# Tuning a nanobody against a plant pseudouridine synthase

A methionine lies in a surface loop of the target, near a strand that mixes valines with a glutamate. The target is a pseudouridine synthase RsuA/RluA-like domain-containing protein from flowering plants (Mesangiospermae), possibly just one domain of it, and the binder is a 125-residue nanobody. Nothing here is measured at the bench: the structures and all effects on binding are computed.

Target sequence: MLQRKEFSEERKISKFYRALVTGILDDDEVVVTQPIGLVHYPGVAEGLYAACSSGKPAMSKVCVLERLAHQNHTLVQVEIHSGRPHQIRIHLAYIGHPLVDLEQAMLHQHILRQHR

Starting nanobody: QVQLVESGGGSVQAGGSLRLSCAASGNISSIKAMGWFRQGPGKEREGVASILLEFGSTYYTDSVKGRFTISQDNAKNTIYLQMNSLKPEDTAMYFCAGLTSNYVSLLKPSGYDYWGRGTQVTVSS

Co-folded model of the target and the binder:
């Protein structure tokens, strides 16, 4: 009862961003699930958030809006539910299409059913 | 290795329903996503539905939205495909597939690492 209510409300918040990325994505939709965590480097006292296999779960859904062949860019929509620091930048770089520009396009709440 | 075993296929008249099951066994802890794919006569294998096991997020090809539902039962290491309002064009061999990568094209077969043998679904008019 409590678990179901908590899960339904918290996990159904979606945030949408428009992002311009380098390169042309071949697939119309991809999902990135690479965990993200704090990684300590020599000379960097506080660490940096990065792709990290022992990091916290993160999921980004990337959908192509337009392929801009002349510019060698792709315009995408990125959907996240709860984001880790710099998640969109980290995930787009992880798939080989680094971010050029990021803009929050639309904020939606979606109800994601818990399947039993 | 990972073994995927489909069941639930068969013959049904148009408008009918079927429920497919895919049980996973073996070294399944690394599987990040599972999905259903289908291949009709003379056609290439295409994605039908997929699910991200940790997140529960589901994805469908346009032709099955509103008619098919993918789901999971974590206690049984099983995913299901509930197929309603079946049409003759849904006739195909249906395959269960599993994926270990942290990056997946939702419905492209090339990204999936493990495959079942398939189960036949035949929808007569």
């Amino acid at each position: 009862m409590l678990q179901r209510k908590e899960f339904s409300e918290e996990r159904k918040i979606s945030k949408f961003y428009r992002a311009l990325v380098t390169g042309i994505l071949d697939d119309d939709e991809v999902v990135v699930t690479q965990p993200i965590g704090l990684v300590h480097y020599p000379g960097v006292a506080e660490g940096l958030y990065a792709a990290c296999s022992s990091g916290k779960p993160a999921m980004s859904k990337v959908c192509v809006l337009e392929r801009l062949a002349h510019q060698n860019h792709t315009l995408v929509q990125v959907e996240i539910h709860s984001g880790r620091p710099h998640q969109i930048r980290i995930h787009l770089a992880y798939i080989g299409h680094p971010l050029v520009d990021l803009e929050q396009a639309m904020l939606h709440q979606h109800i994601l059913r818990q399947h039993r | 290795q990972v073994q995927l075993v489909e069941s639930g296929g068969g013959s049904v008249q148009a408008g009918g329903s079927l429920r497919l099951s895919c049980a996973a066994s073996g070294n399944i802890s690394s599987i990040k996503a599972m999905g259903w794919f289908r291949q009709g006569p003379g056609k290439e294998r295409e994605g039908v539905a997929s699910i991200l096991l940790e997140f529960g997020s589901t994805y469908y090809t346009d032709s099955v939205k509103g008619r098919f539902t993918i789901s999971q039962d974590n206690a049984k290491n099983t995913i299901y495909l509930q197929m309603n309002s079946l049409k003759p064009e849904d006739t195909a061999m249906y395959f269960c597939a599993g994926l270990t990568s942290n990056y997946v094209s939702l419905l492209k077969p090339s990204g999936y690492d493990y495959w079942g043998r398939g189960t036949q679904v035949t929808v007569s008019s």

Numbering runs sequentially along each chain and follows no antibody scheme. At the start, the binder's CDR2 lies against the target's methionine, M59, and its neighbors. CDR3 runs alongside the target strand, with binder N102 and V104 making backbone hydrogen bonds to target T33 and V31. Each candidate is built on the incumbent, the best design so far, and compared with it.

1. Y59F leaves predicted binding about the same. In CDR2, the binder's tyrosine rests against target V31 and K61, while phenylalanine touches only V31. The hydroxyl and the lysine contact seem to add little, and the starting design remains the incumbent.

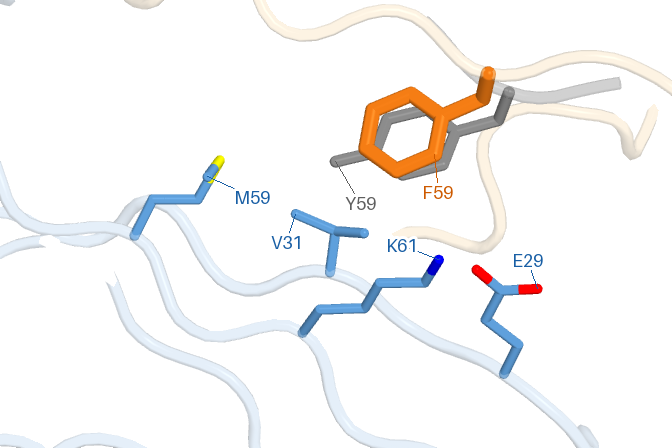
Y59F near target E29, V31, M59 and K61, with the old side chain gray, the new one orange and target residues blue. Here and below, any dashes link polar atoms that lie close in one sampled model; the text counts only contacts that most of the models share.

2. Y59D is neither favored nor disfavored by the calculation. Aspartate gives up the ring's packing and puts a negative charge near target E29. That would normally be a liability, so the contacts do not explain why it is tolerated.

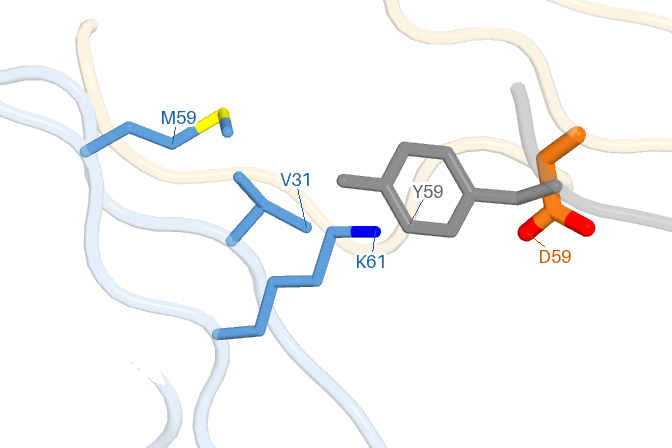
Y59D with target V31, M59 and K61.

3. With V104Y, the modelled interaction hardly moves. Both residues at this CDR3 position lie against target V31 and keep the backbone hydrogen bond to it, although binder L52 loses touch with target T33. The larger ring finds no new partner, and valine stays.

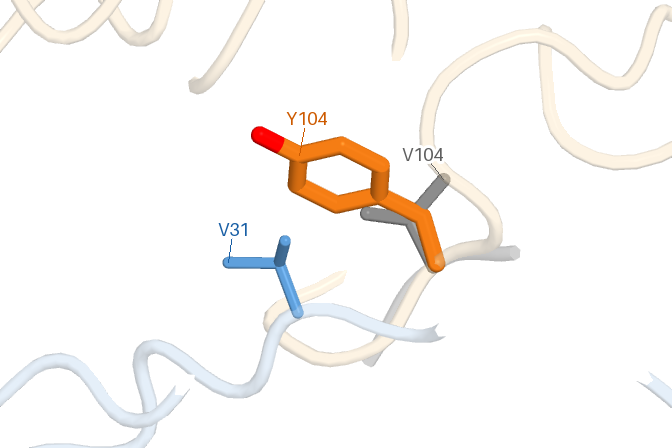
V104Y beside target V31.

4. F55T is expected to give a far weaker binder. The CDR2 phenylalanine nestles among target T33, P57, A58 and M59, whereas with threonine the complex cannot be modelled reliably. A small polar side chain probably cannot cover the largely nonpolar patch that the ring spans.

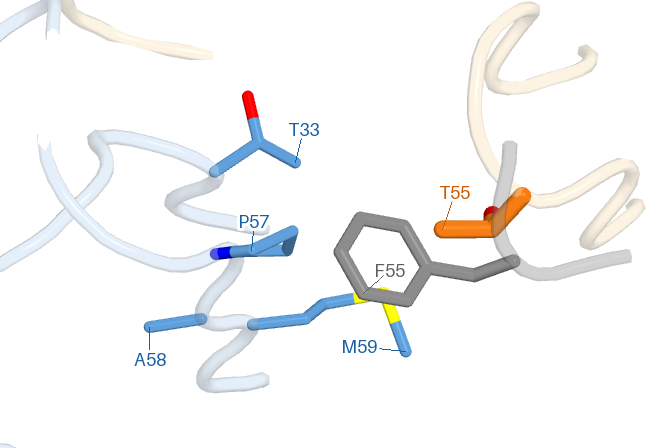
F55T with target T33, P57, A58 and M59.

5. Y59Q makes no real difference to predicted binding. Glutamine trades the contacts with target V31 and K61 for a hydrogen bond to target E29. Aromatic, acidic and amide replacements all fare alike, which suggests that binder position 59 carries little of the interface. Tyrosine is retained.

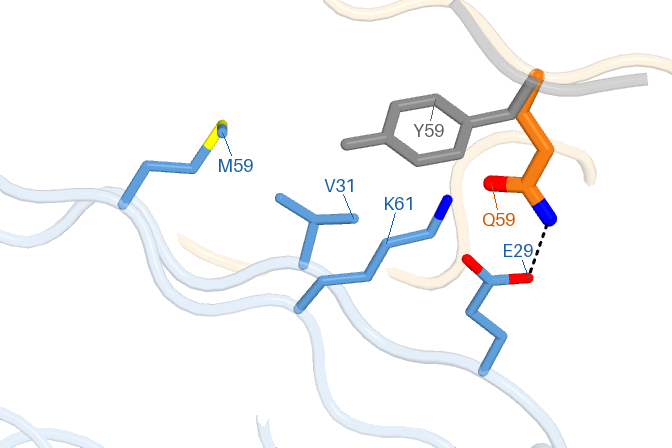
Y59Q with target E29, V31, M59 and K61.

6. L106P is favored by the calculation and becomes the incumbent. In CDR3, leucine touches target E29 and V31; proline keeps only V31, and binder L52 eases away from target T33 and M59. These losses do not account for a gain. One possibility is that proline, by restricting the backbone, holds the loop in a shape that suits the target.

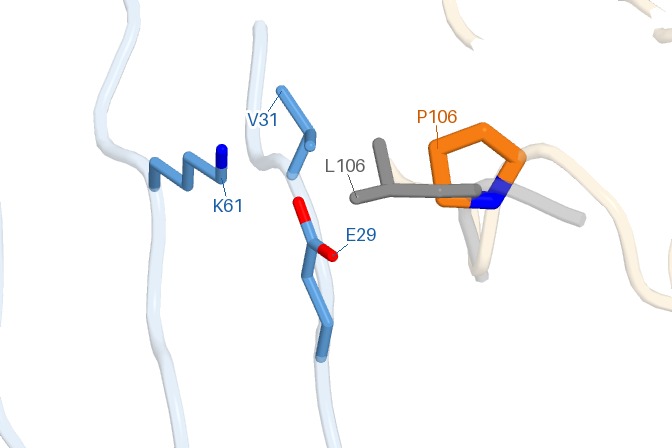
L106P with target E29, V31 and K61.

7. S57D+V104I makes predicted binding much stronger, and both changes are carried forward. In CDR2, serine only grazes target M59, whereas aspartate rests on it and forms a salt bridge with target K61. In CDR3, isoleucine keeps the backbone bond to target V31 and adds packing against V31 and T33. Nearby hydrogen bonds also shift: binder Y103 gains one to target D27, binder N102 swaps one bond to target T33 for another, and binder S105 loses its bond to the backbone of target E29. Charge pairing and added nonpolar contact could each help, but the changes arrive together, so neither can claim the credit.

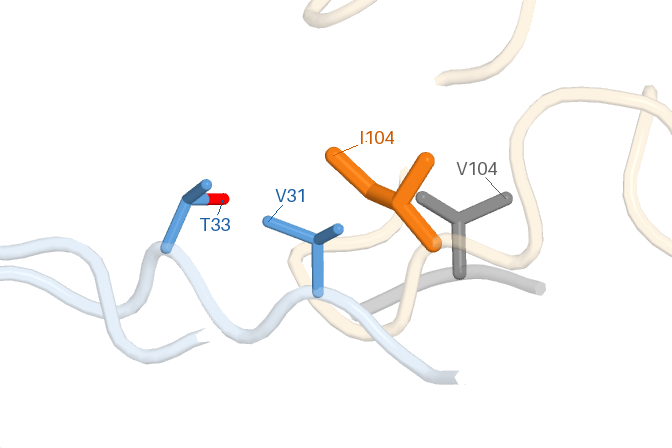
V104I with target V31 and T33.

8. F55L+S101L is strongly disfavored by the calculation. In the incumbent, binder F55 contacts target F7, T33, P57, A58 and M59, while S101 in CDR3 merely brushes T33. The candidate yields no dependable structure for comparison. Loss of the ring is a reasonable suspect given F55T, though the leucine at 101 may share the blame.

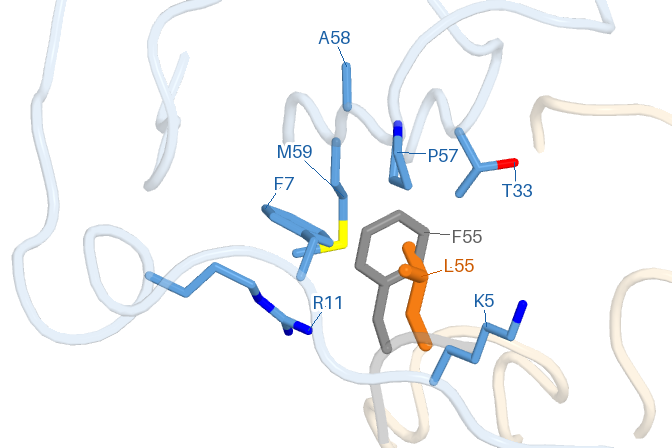
F55L with target residues including F7, T33, P57, A58 and M59.

9. With S105V, the modelled interaction gets stronger, making this the new incumbent. The CDR3 serine hydrogen-bonds to target D27, and valine leans against that residue instead. An exposed hydrogen bond is often worth little because water competes for it. Valine may offer more useful surface, or its branched shape may steady this stretch beside the target strand.

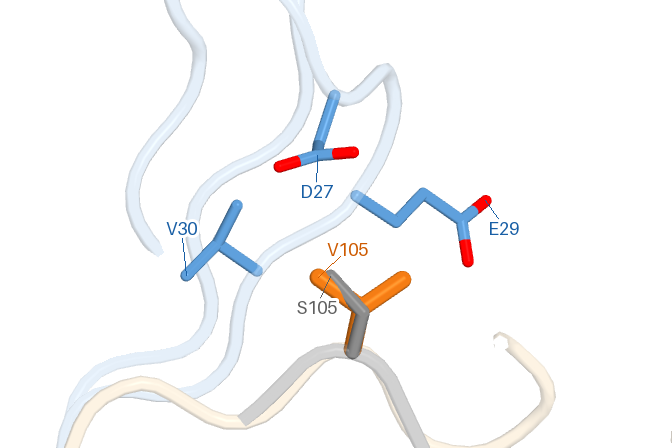
S105V with target D27, E29 and V30.

10. G56A is expected to bind about as well as the incumbent. Neither glycine nor alanine at this CDR2 position makes lasting contact with the target. The added methyl group apparently has nothing to engage, and the change is not kept.

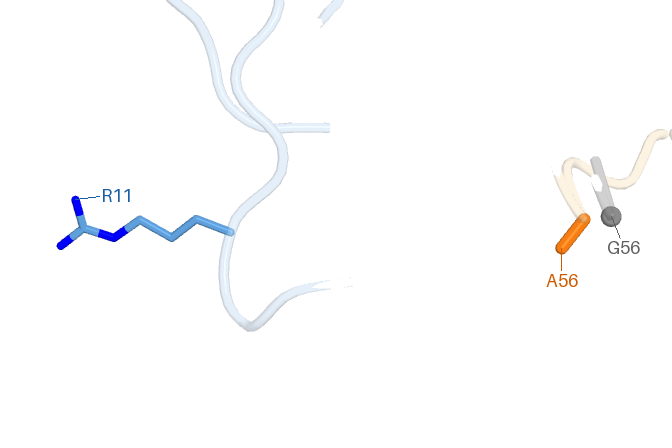
G56A with target R11.

11. N102L weakens predicted binding. Leucine preserves this CDR3 position's backbone bond to target T33 and its packing against T33, Q34 and Y94. It cannot, however, make asparagine's side-chain hydrogen bonds to T33 and Q34. Since the two residues are similar in size, the missing amide is the likely cause. Unlike the bond given up at binder position 105, these appear worth keeping.

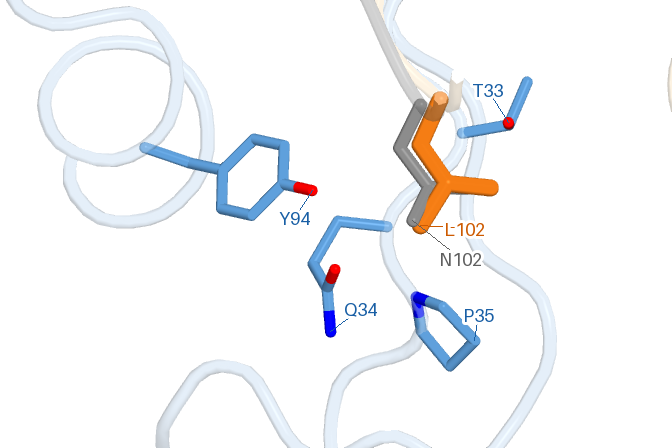
N102L with target T33, Q34, P35 and Y94.

12. L52W makes the modelled interaction far weaker. The CDR2 leucine only skims target V31 and M59, while tryptophan presses on both and on T33. Elsewhere, binder F55, Y59 and N102 gain contacts, but binder Y103 loses its hydrogen bond to target D27 and binder I104 stops packing against V31. The bulky ring may nudge CDR3 out of its preferred fit, a reminder that new contacts can come at the expense of better ones.

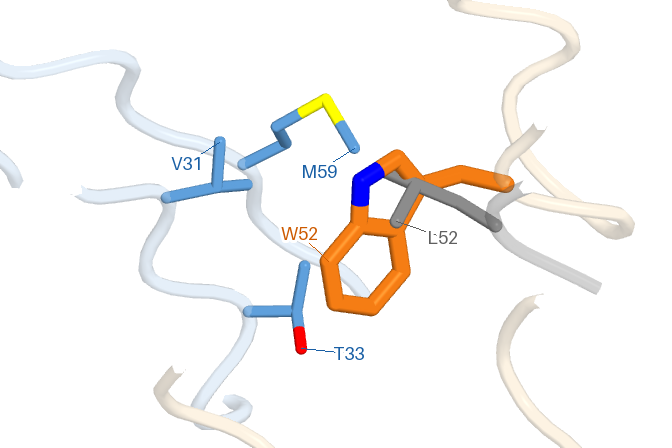
L52W with target V31, T33 and M59.

13. After S101N, predicted binding is essentially unchanged. Serine and asparagine both make only glancing contact with target T33, so this CDR3 position seems too peripheral for a modest polar swap to matter. Serine stays.

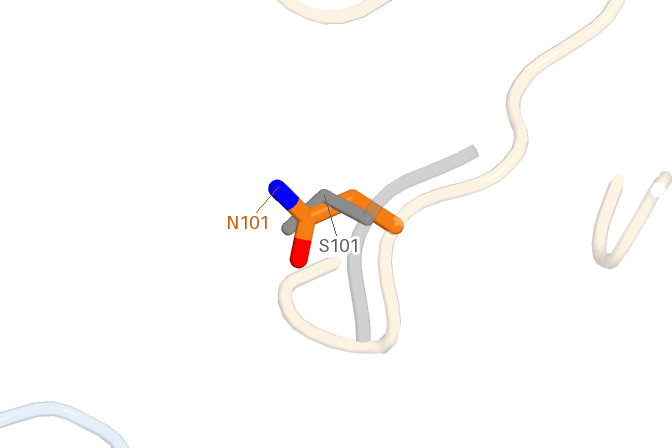
S101N, with no target residue close enough to be drawn.

14. Y103I comes out level with the incumbent in the calculation. The CDR3 tyrosine hydrogen-bonds to target D27 and lies against D27, V30 and I95. Isoleucine instead contacts the target's helical Y94 and I95, while binder K108 settles against target D27. The gains and losses plausibly cancel, and tyrosine is kept.

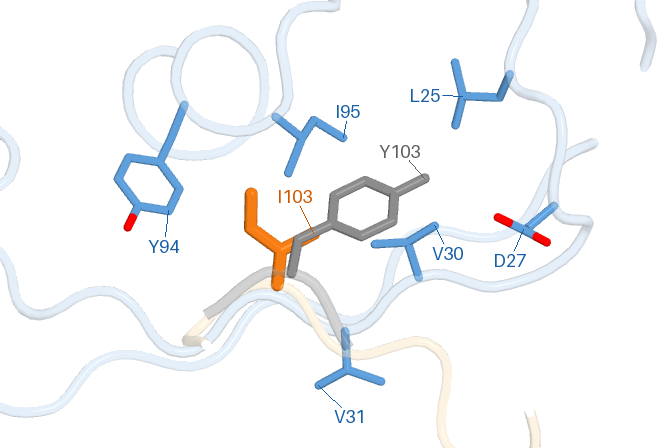
Y103I with target residues including D27, V30, Y94 and I95.

15. F55I+N102E is expected to be a much weaker binder. Of the phenylalanine's partners, isoleucine retains only target M59. Glutamate keeps the backbone bond to target T33 but loses the side-chain hydrogen bonds to T33 and Q34, along with the Y94 contact. CDR2 also loosens, as binder E54 leaves target P57 and binder D57 leaves target M59. Either change could be costly, and their shares cannot be separated.

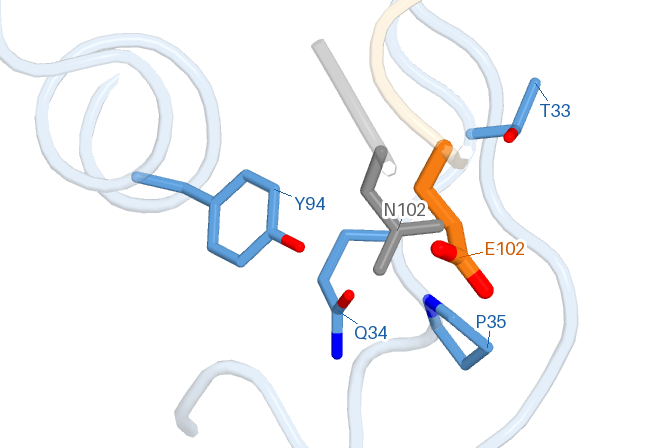
N102E with target T33, Q34, P35 and Y94.

16. I104Y is disfavored by the calculation. Tyrosine holds the backbone bond and packing with target V31 but loses isoleucine's contact with target T33. A new contact between binder framework residue N74 and target L2 evidently does not compensate. Tyrosine matches valine in candidate 3 yet trails isoleucine here, which suggests that the reach to T33 is useful, although the surrounding sequences differ.

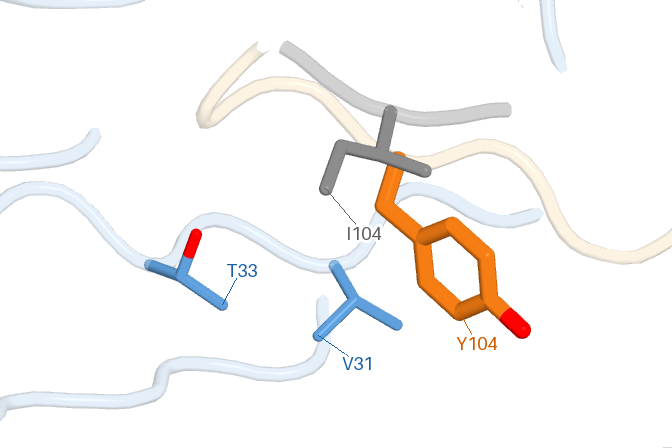
I104Y with target V31 and T33.

The best design overall is candidate 9, which carries S57D+V104I+S105V+L106P. Its predicted binding is far stronger than that of the starting nanobody, and its interface is modelled with confidence.

Final nanobody: QVQLVESGGGSVQAGGSLRLSCAASGNISSIKAMGWFRQGPGKEREGVASILLEFGDTYYTDSVKGRFTISQDNAKNTIYLQMNSLKPEDTAMYFCAGLTSNYIVPLKPSGYDYWGRGTQVTVSS

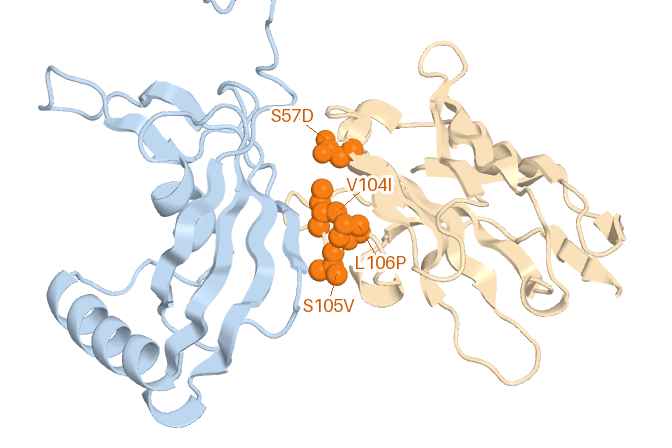
The whole final complex, with the target pale blue, the binder pale orange and the side chains that differ from the start as orange spheres.

Against this target, the predictions favor a binder that grips with both CDR2 and CDR3. In CDR2, they favor phenylalanine at 55, covering target T33, P57, A58 and M59; every candidate lacking it fares far worse, though only F55T tests the position alone. Aspartate at binder position 57, facing target K61, is favored in combination with isoleucine at 104.

In CDR3, the favored design pairs its backbone with target V31 and T33. It has asparagine at 102 for hydrogen bonds to target T33 and Q34, branched aliphatic side chains at 104 and 105, and proline at 106. Binder K108 forms a salt bridge with target D27, though its value is untested. Binder positions 56, 59, 101 and 103 tolerate the changes tried without benefiting from them. The predictions argue against removing the ring at 55, losing the amide at 102, or placing a bulky aromatic at 52 or in place of isoleucine at 104.